The surface that the binder covered on its target, a PhoU domain-containing protein, was a long, mostly helical face: a strip of hydrophobic side chains bordered by charged and polar ones. The binder was a 65-residue minibinder that laid two helices along it. All structures and binding effects described here came from computation rather than measurement.

Target sequence: MSEHLGKQFDRELEPVRSRILQMGGLAETQLLAAIDAFSAGNVEAMQRVIGAGKAIDEAFNAILRQLITDMTENRRATSEALDIIRIARAIERVGDHTANIAKNVIYIVSGVDVRHAGAARKETQQA

Starting binder sequence: NAFDELKDSIKDDLKEAKEIAENSESKNGSLYKEVYAFFKYLEKKLDDSEYYVYDKDKKKKKKKK

Structure prediction before any mutation:
Amino acid sequence: MSEHLGKQFDRELEPVRSRILQMGGLAETQLLAAIDAFSAGNVEAMQRVIGAGKAIDEAFNAILRQLITDMTENRRATSEALDIIRIARAIERVGDHTANIAKNVIYIVSGVDVRHAGAARKETQQA
Amino acid sequence: NAFDELKDSIKDDLKEAKEIAENSESKNGSLYKEVYAFFKYLEKKLDDSEYYVYDKDKKKKKKKK
């Protein structure tokens, strides 16, 4: 057996499937962390939720690169690649929305205290 | 509601994953079904968290119909 059978072996491992499942795990972990941080009012945890979005974006880009390679090597039909891209983008959108929720919660928690102490005073000071 | 937009997005994602699974000629049917189940799981988690987060005394607003 030689490494030159790797293309058929790669089909059995299906790296795009693994990357999608891993991306889903990242989005799940991020969402669950956001839910917990929201109920606790934990701003530090919300900042970590926002930062987790980078890993999801990177996972999505890795899927795109793998699909391009697959199509270039005639390992995957274009219609199948497009279906996978739509699924991967749907998972990425969960990450985007979760990050936006985290940003809103940070604003609400910080803005309530800042607006009482700073923003309202700042408007009065300028007037 | 801050989570309503995410729930709406997940409902669209559920619809898209179902349509792809039903109409795809691809051999990835099990993957698409796993992704559908994933979005159903997230939807349920958001329903449970809405009950907890927006109703601080944990009233029975967890009904999902």
């Amino acid at each position: 057996m030689s490494e030159h059978l790797g293309k058929q072996f790669d089909r059995e491992l299906e790296p795009v499937r693994s990357r999608i499942l891993q991306m889903g795990g990242l989005a799940e972990t991020q969402l669950l962390a956001a839910i917990d941080a929201f109920s606790a009012g934990n701003v530090e945890a919300m900042q970590r939720v926002i930062g987790a979005g980078k890993a999801i974006d990177e996972a999505f880009n890795a899927i795109l690169r793998q699909l391009i390679t697959d199509m270039t090597e005639n390992r995957r039909a274009t219609s199948e690649a497009l279906d996978i891209i739509r699924i991967a983008r749907a998972i990425e959108r969960v990450g985007d929305h979760t990050a936006n929720i985290a940003k809103n919660v940070i604003y609400i928690v910080s803005g309530v205290d800042v607006r009482h102490a700073g923003a309202a005073r700042k408007e009065t000071q300028q007037a | 509601n801050a989570f309503d937009e995410l729930k709406d997005s997940i409902k669209d994602d559920l619809k898209e994953a179902k349509e792809i699974a039903e109409n795809s000629e691809s051999k990835n049917g099990s993957l698409y079904k796993e992704v559908y189940a994933f979005f159903k799981y997230l939807e349920k988690k958001l329903d449970d968290s809405e009950y907890y987060v927006y109703d601080k005394d944990k009233k029975k607003k967890k009904k999902k119909k």

At one end of the starting interface, binder F3 and L6 lay against target I101 and its surroundings. In the middle, binder V35, F38, F39 and L42 covered a patch that included target I87, I91 and V94. At the other end, the binder loop joining the helices hydrogen-bonded to target E80 and D83. Each variant was made from the best design so far, called the parent.

## Variant 1

According to the prediction, the F3D, L6F, N28M variant bound far worse than the parent. It could not be placed reliably on the target. In the parent, binder F3 had rested among target I35, F38 and I101, an unlikely home for a carboxylate, and binder N28 had hydrogen-bonded to target E80, which a methionine side chain cannot do. Either change could have contributed, as could the larger ring at position 6.

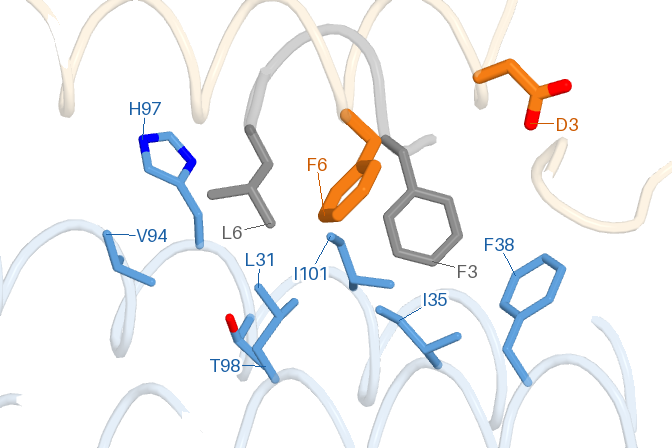
L6F and F3D laid onto the parent's pose near target I35, F38, H97 and I101, with old side chains gray, new ones orange and target residues blue. In every panel, a dashed line is a polar contact in that particular model; the text goes by what most predictions agree on, which may be fewer bonds.

## Variant 2

The computed affinity of the E5G, I20V, K45E variant came out behind the parent's. Binder I20 had leaned on target D83, R86 and I87, whereas the shorter valine only grazed D83 and R86. Binder position 45 kept its contact with target L32. Lost packing was a plausible cause, though glycine may also have loosened the first helix.

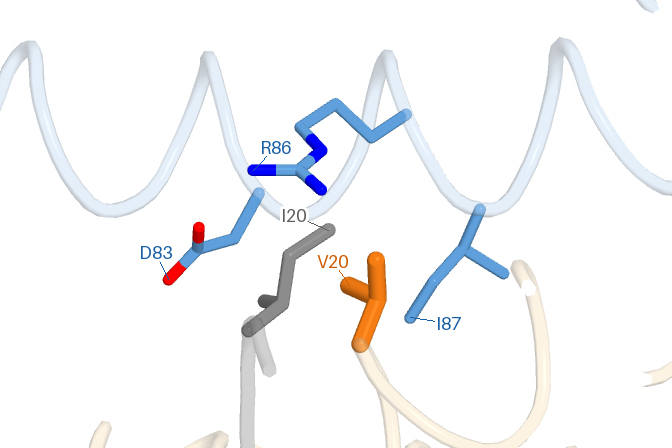
I20V beside target D83, R86 and I87.

## Variant 3

With E16D, S30Q and V35W, predicted binding went down. Shortening binder E16 removed its salt bridge to target R86, and Q30 lost a marginal contact with target R17. The tryptophan reached target I87 and A90, but binder I20 came away from target D83 and I87, suggesting that the large ring crowded its neighbors.

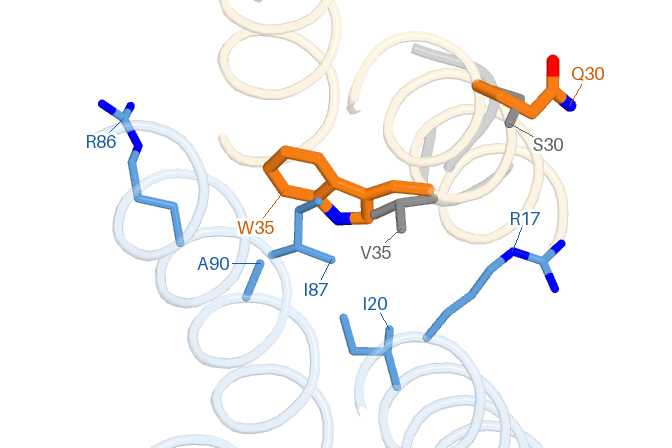
V35W and S30Q with target R17, I20, R86, I87 and A90.

## Variant 4

The S24A, V35A, F38I, Y54D variant was predicted to bind far worse than the parent, and no dependable pose emerged. S24A removed the hydroxyl that had bonded to target D83. V35A and F38I shrank side chains that had covered target I87, I91 and G24, probably hollowing out the center of the interface.

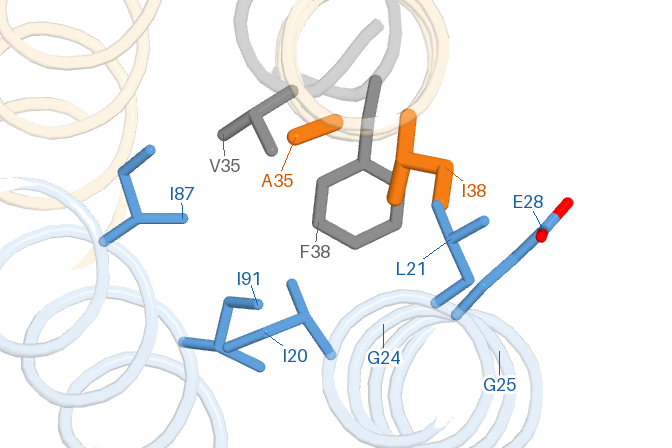
F38I and V35A facing target G24, E28, I87 and I91.

## Variant 5

Set against the parent, the L6Y, V53I variant came out behind in modelled affinity. Binder L6 had touched target V94, H97 and I101; the tyrosine lay on N100 and I101, and the binder shifted. Binder I53 gained target F38, but binder E16 lost its salt bridge to target R86 and binder F38 left target I91. Those losses may have outweighed the gains.

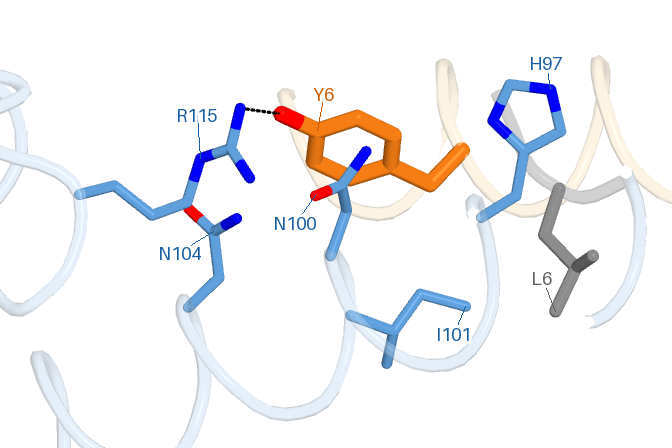
L6Y near target H97, N100, I101 and N104, with the parent laid onto the new pose.

## Variant 6

With I20M, S26H and L31D, expected binding fell sharply. The binder's position was left uncertain, so only the old contacts offered clues. Binder I20 had sat against target D83, R86 and I87, binder S26 had bonded to target E80, and binder L31 had touched target R17 and I20. Disturbing them together may have unseated this end.

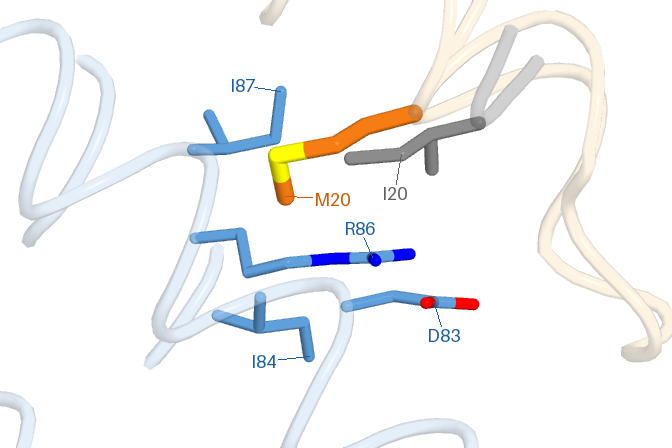
I20M laid onto the parent's pose beside target D83, I84, R86 and I87.

## Variant 7

According to the prediction, the L31E, V35I variant bound better than the parent. The pose shifted, and binder position 35 moved from target I87 to R17, I20 and L21, while binder I10 gained target L31 and V94. Binder E31 gave up the leucine's packing and sat near target E80, a like charge. Broader hydrophobic contact may have paid for that, but neither mutation was tested alone. This variant became the parent.

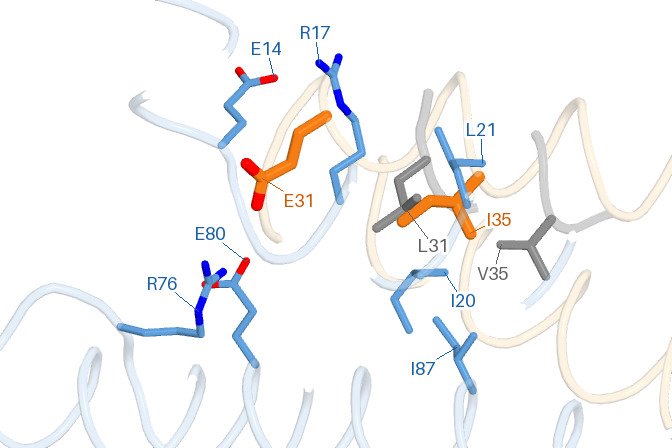
L31E and V35I near target R17, I20, L21 and E80, with the earlier binder laid onto the new pose.

## Variant 8

The predicted affinity of the I20V, F39Y variant came out far behind the parent's, with no trustworthy structure of the complex. Binder F39 had lain against target I87 and I91, where an added hydroxyl would probably be buried without a partner. Valine at binder position 20 may again have been too short.

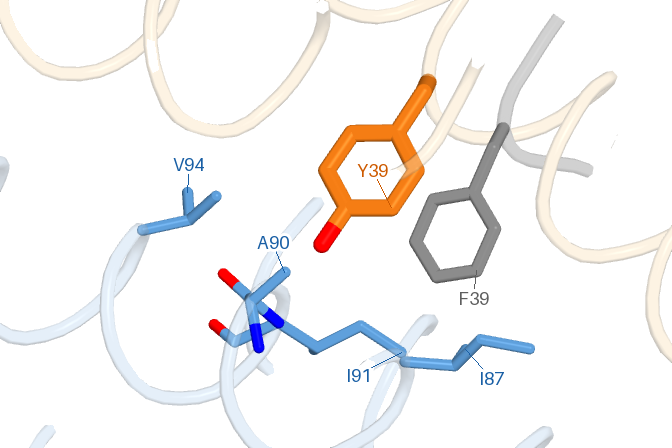
F39Y among target I87, A90, I91 and V94.

## Variant 9

With S9Y, Y41R and L46F, computed binding went down. Arginine lost the hydrogen bond that binder Y41 had made to target E28. Binder Y9 stayed on target H97 and binder F46 added target I35, but binder F3 and Y51 both lost target F38. The bulkier side chains may have pushed this end out of register; the cost of the hydrogen bond itself was unclear.

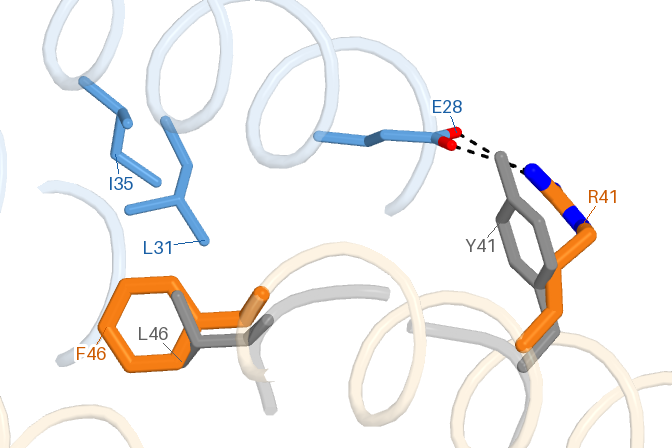
L46F and Y41R with target E28, L31 and I35.

## Variant 10

The L6M, S24A, F39E, Y51N variant was modelled as binding far worse than the parent and had no well-defined placement. F39E was a likely culprit, since it put a charge where the ring had met target I87 and I91. However, the other mutations also altered side chains that had touched target I101, D83 and F38.

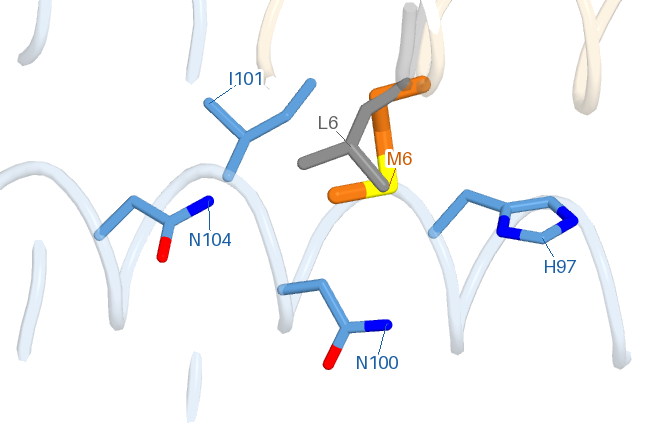
L6M beside target H97, N100, I101 and N104.

## Variant 11

In expected affinity, the F3R, A17R, F38W variant trailed the parent by a wide margin. How it would sit was unresolved. Arginines replaced binder F3, which had covered target F38 and I101, and binder A17, which had faced target I87 and A90. Both sites seemed ill suited to charge, and tryptophan may have been too large for the space over target G24.

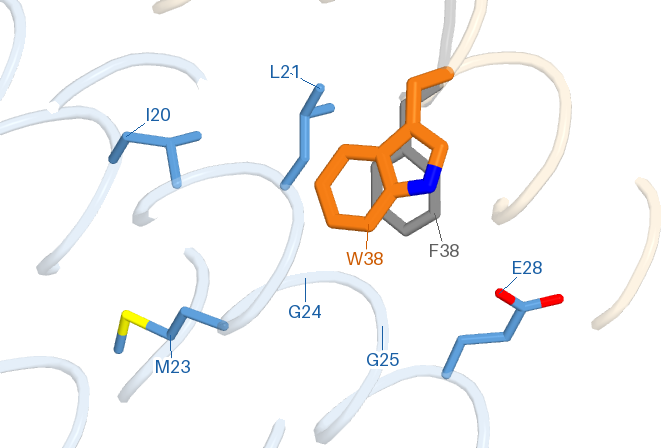
F38W laid onto the parent's pose near target L21, G24, G25 and E28.

## Variant 12

With D13W and A17Y, predicted binding dropped steeply, and no credible pose remained. Binder D13 had formed a salt bridge with target R93 and a hydrogen bond with target H97. Tryptophan removed that charge, and two large rings about a helical turn apart probably held the first helix off the target.

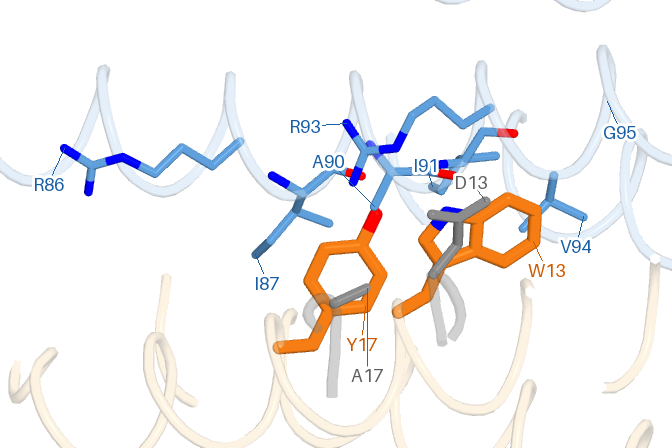
D13W and A17Y laid onto the parent's pose near target I87, A90, R93 and V94.

## Variant 13

The prediction had the D13L, E31M, F39H, Y52F variant binding far worse than the parent. In a shifted pose, binder L13 reached target I87, A90, I91 and V94, and binder M31 reached target R17, I20 and L21. Meanwhile the polar bonds of binder D13 disappeared, binder H39 lost steady contact, and binder F52 left target S39. The added hydrophobic contact apparently did not make up for what was displaced.

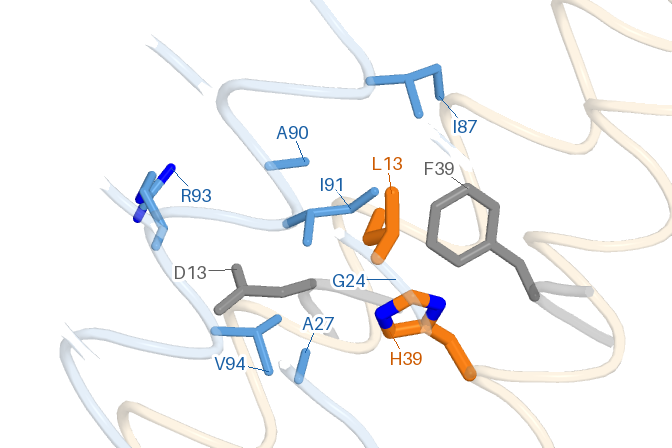
D13L and F39H with target I87, A90, I91, R93 and V94.

## Variant 14

The modelled affinity of the E16V, K27Q, Y52R variant came out far behind the parent's. Its structure was too uncertain to read. In the parent, binder E16 and K27 had formed salt bridges with target R93 and D83, respectively, and binder Y52 had lain on target S39 with a backbone hydrogen bond. Which change mattered most could not be told.

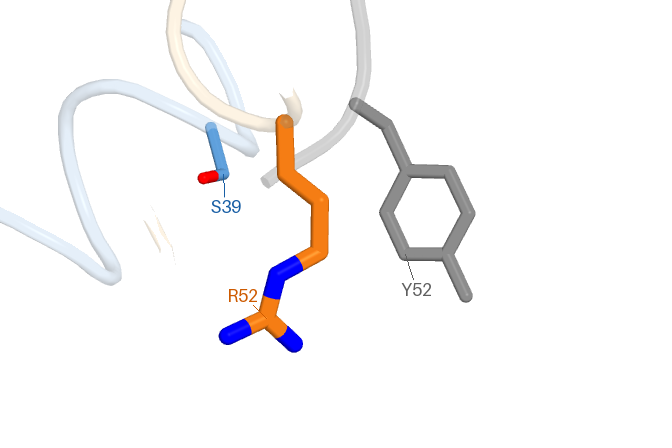
Y52R beside target S39.

## Variant 15

With L6Y, G29K and Y32F, computed binding went up. Where glycine had made no lasting contact, binder K29 formed a salt bridge with target E80 and touched target F9. Binder F32 lost the tyrosine's hydrogen bond to target E80 but lay against E80, D83 and I84, while binder S26 gained a bond to that glutamate.

Binder Y6 kept the leucine's partners, target H97, N100 and I101. Since L6Y had also appeared in the weaker-predicted variant 5, the gain may have come from the acidic end, or the tyrosine may have suited this parent better. All three mutations were carried forward.

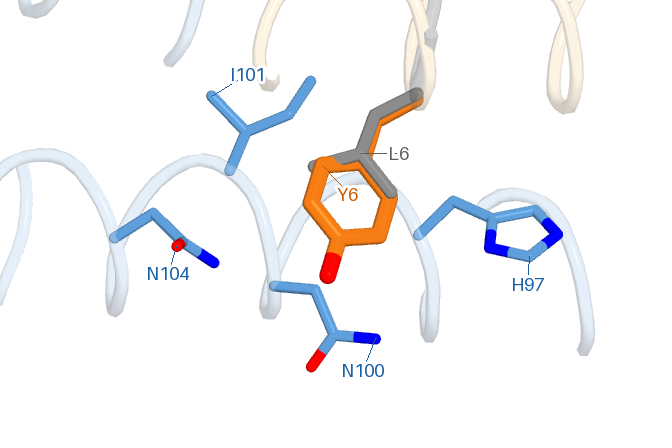
L6Y with target H97, N100, I101 and N104.

## Variant 16

The A21R, E25R, E34D, K45E variant was predicted to bind far worse than the parent and could not be positioned with any certainty. Binder E34 had paired with target R17, which aspartate might not reach. Binder K45 had paired with target E28, so reversing its charge probably introduced repulsion. The new arginines may have added crowding.

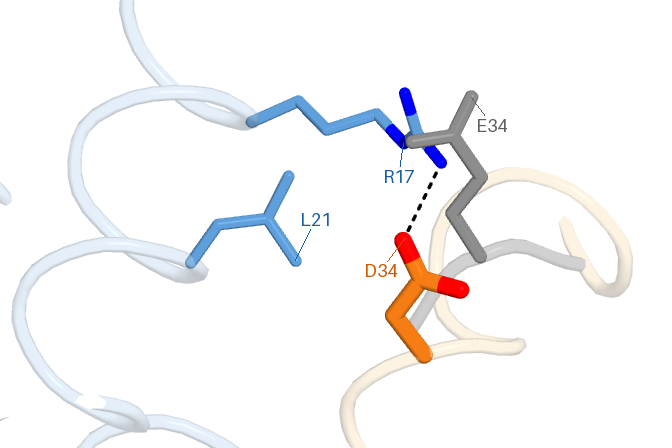
E34D beside target R17 and L21.

## Variant 17

The computed affinity of the S9A, A17G, S30K, Y41V variant came out ahead of the parent's. Contacts at the mutated positions did not explain this: binder A9 and G17 kept the same partners, K30 approached the like-charged target R17, and binder V41 lost target E28. Elsewhere, binder F38 regained target I91 and binder E34 reached target L21, while the salt bridges to target R93 were lost. The helices may have settled more favorably. This variant became the parent.

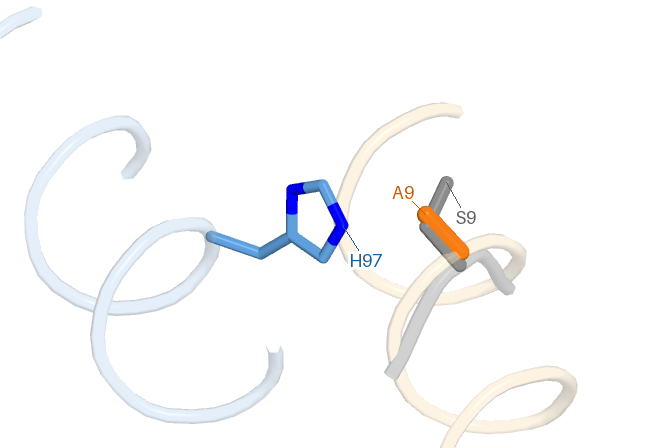
S9A beside target H97.

## Variant 18

With E25S, K30N and E31P, predicted binding went down. Like-charge pairings at binder positions 30 and 31 disappeared, but so did binder E31's salt bridge to target R76 and its hydrogen bond to the backbone of target R17. Binder S26 also lost target E80. The proline touched target L13 and R17, but this apparently did not replace the polar network, and it may have distorted the second helix.

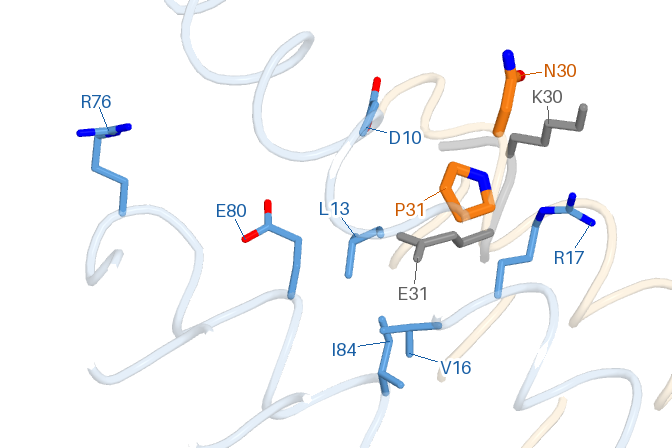
E31P and K30N with target L13, R17, R76 and E80.

## The resulting design

The best design was variant 17, predicted to bind far better than the start, with a confidently modelled interface. It carried L6Y, S9A, A17G, G29K, S30K, L31E, Y32F, V35I and Y41V.

Final binder sequence: NAFDEYKDAIKDDLKEGKEIAENSESKNKKEFKEIYAFFKVLEKKLDDSEYYVYDKDKKKKKKKK

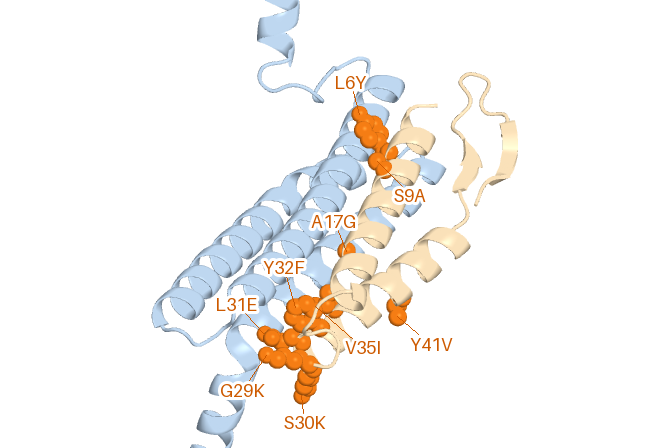
The whole final complex, with the target pale blue, the binder pale orange and side chains that differ from the start as orange spheres.

## What the target wants

Because mutations always came in groups, preferences at single positions remained inferences. The predictions favored a continuous hydrophobic face. Binder F3 and Y6 covered target I101, binder I10 and L14 covered target V94, and binder L42 and L46 covered target L31. Binder I20, F32, I35, F38 and F39 surrounded target I87 and I91. Every variant that replaced phenylalanine at binder position 3, 38 or 39 was predicted to bind far worse.

Around that face, the predictions favored matched polar side chains: binder S24, S26 and K29 for target D83 and E80, binder E31 and E34 for target R76 and R17, binder D13 for target H97, and binder K45 for target E28. Binder Y41's hydrogen bond and the salt bridges to target R93 appeared dispensable.

On the binder, the predictions argued against anything larger than alanine at position 17, tryptophan at 35 or 38, charged or polar groups at 3 or 39, a shorter side chain at 20, and an acid at 45. They also disfavored trading the polar side chains at 13 and 31 for hydrophobic ones, even where new packing appeared.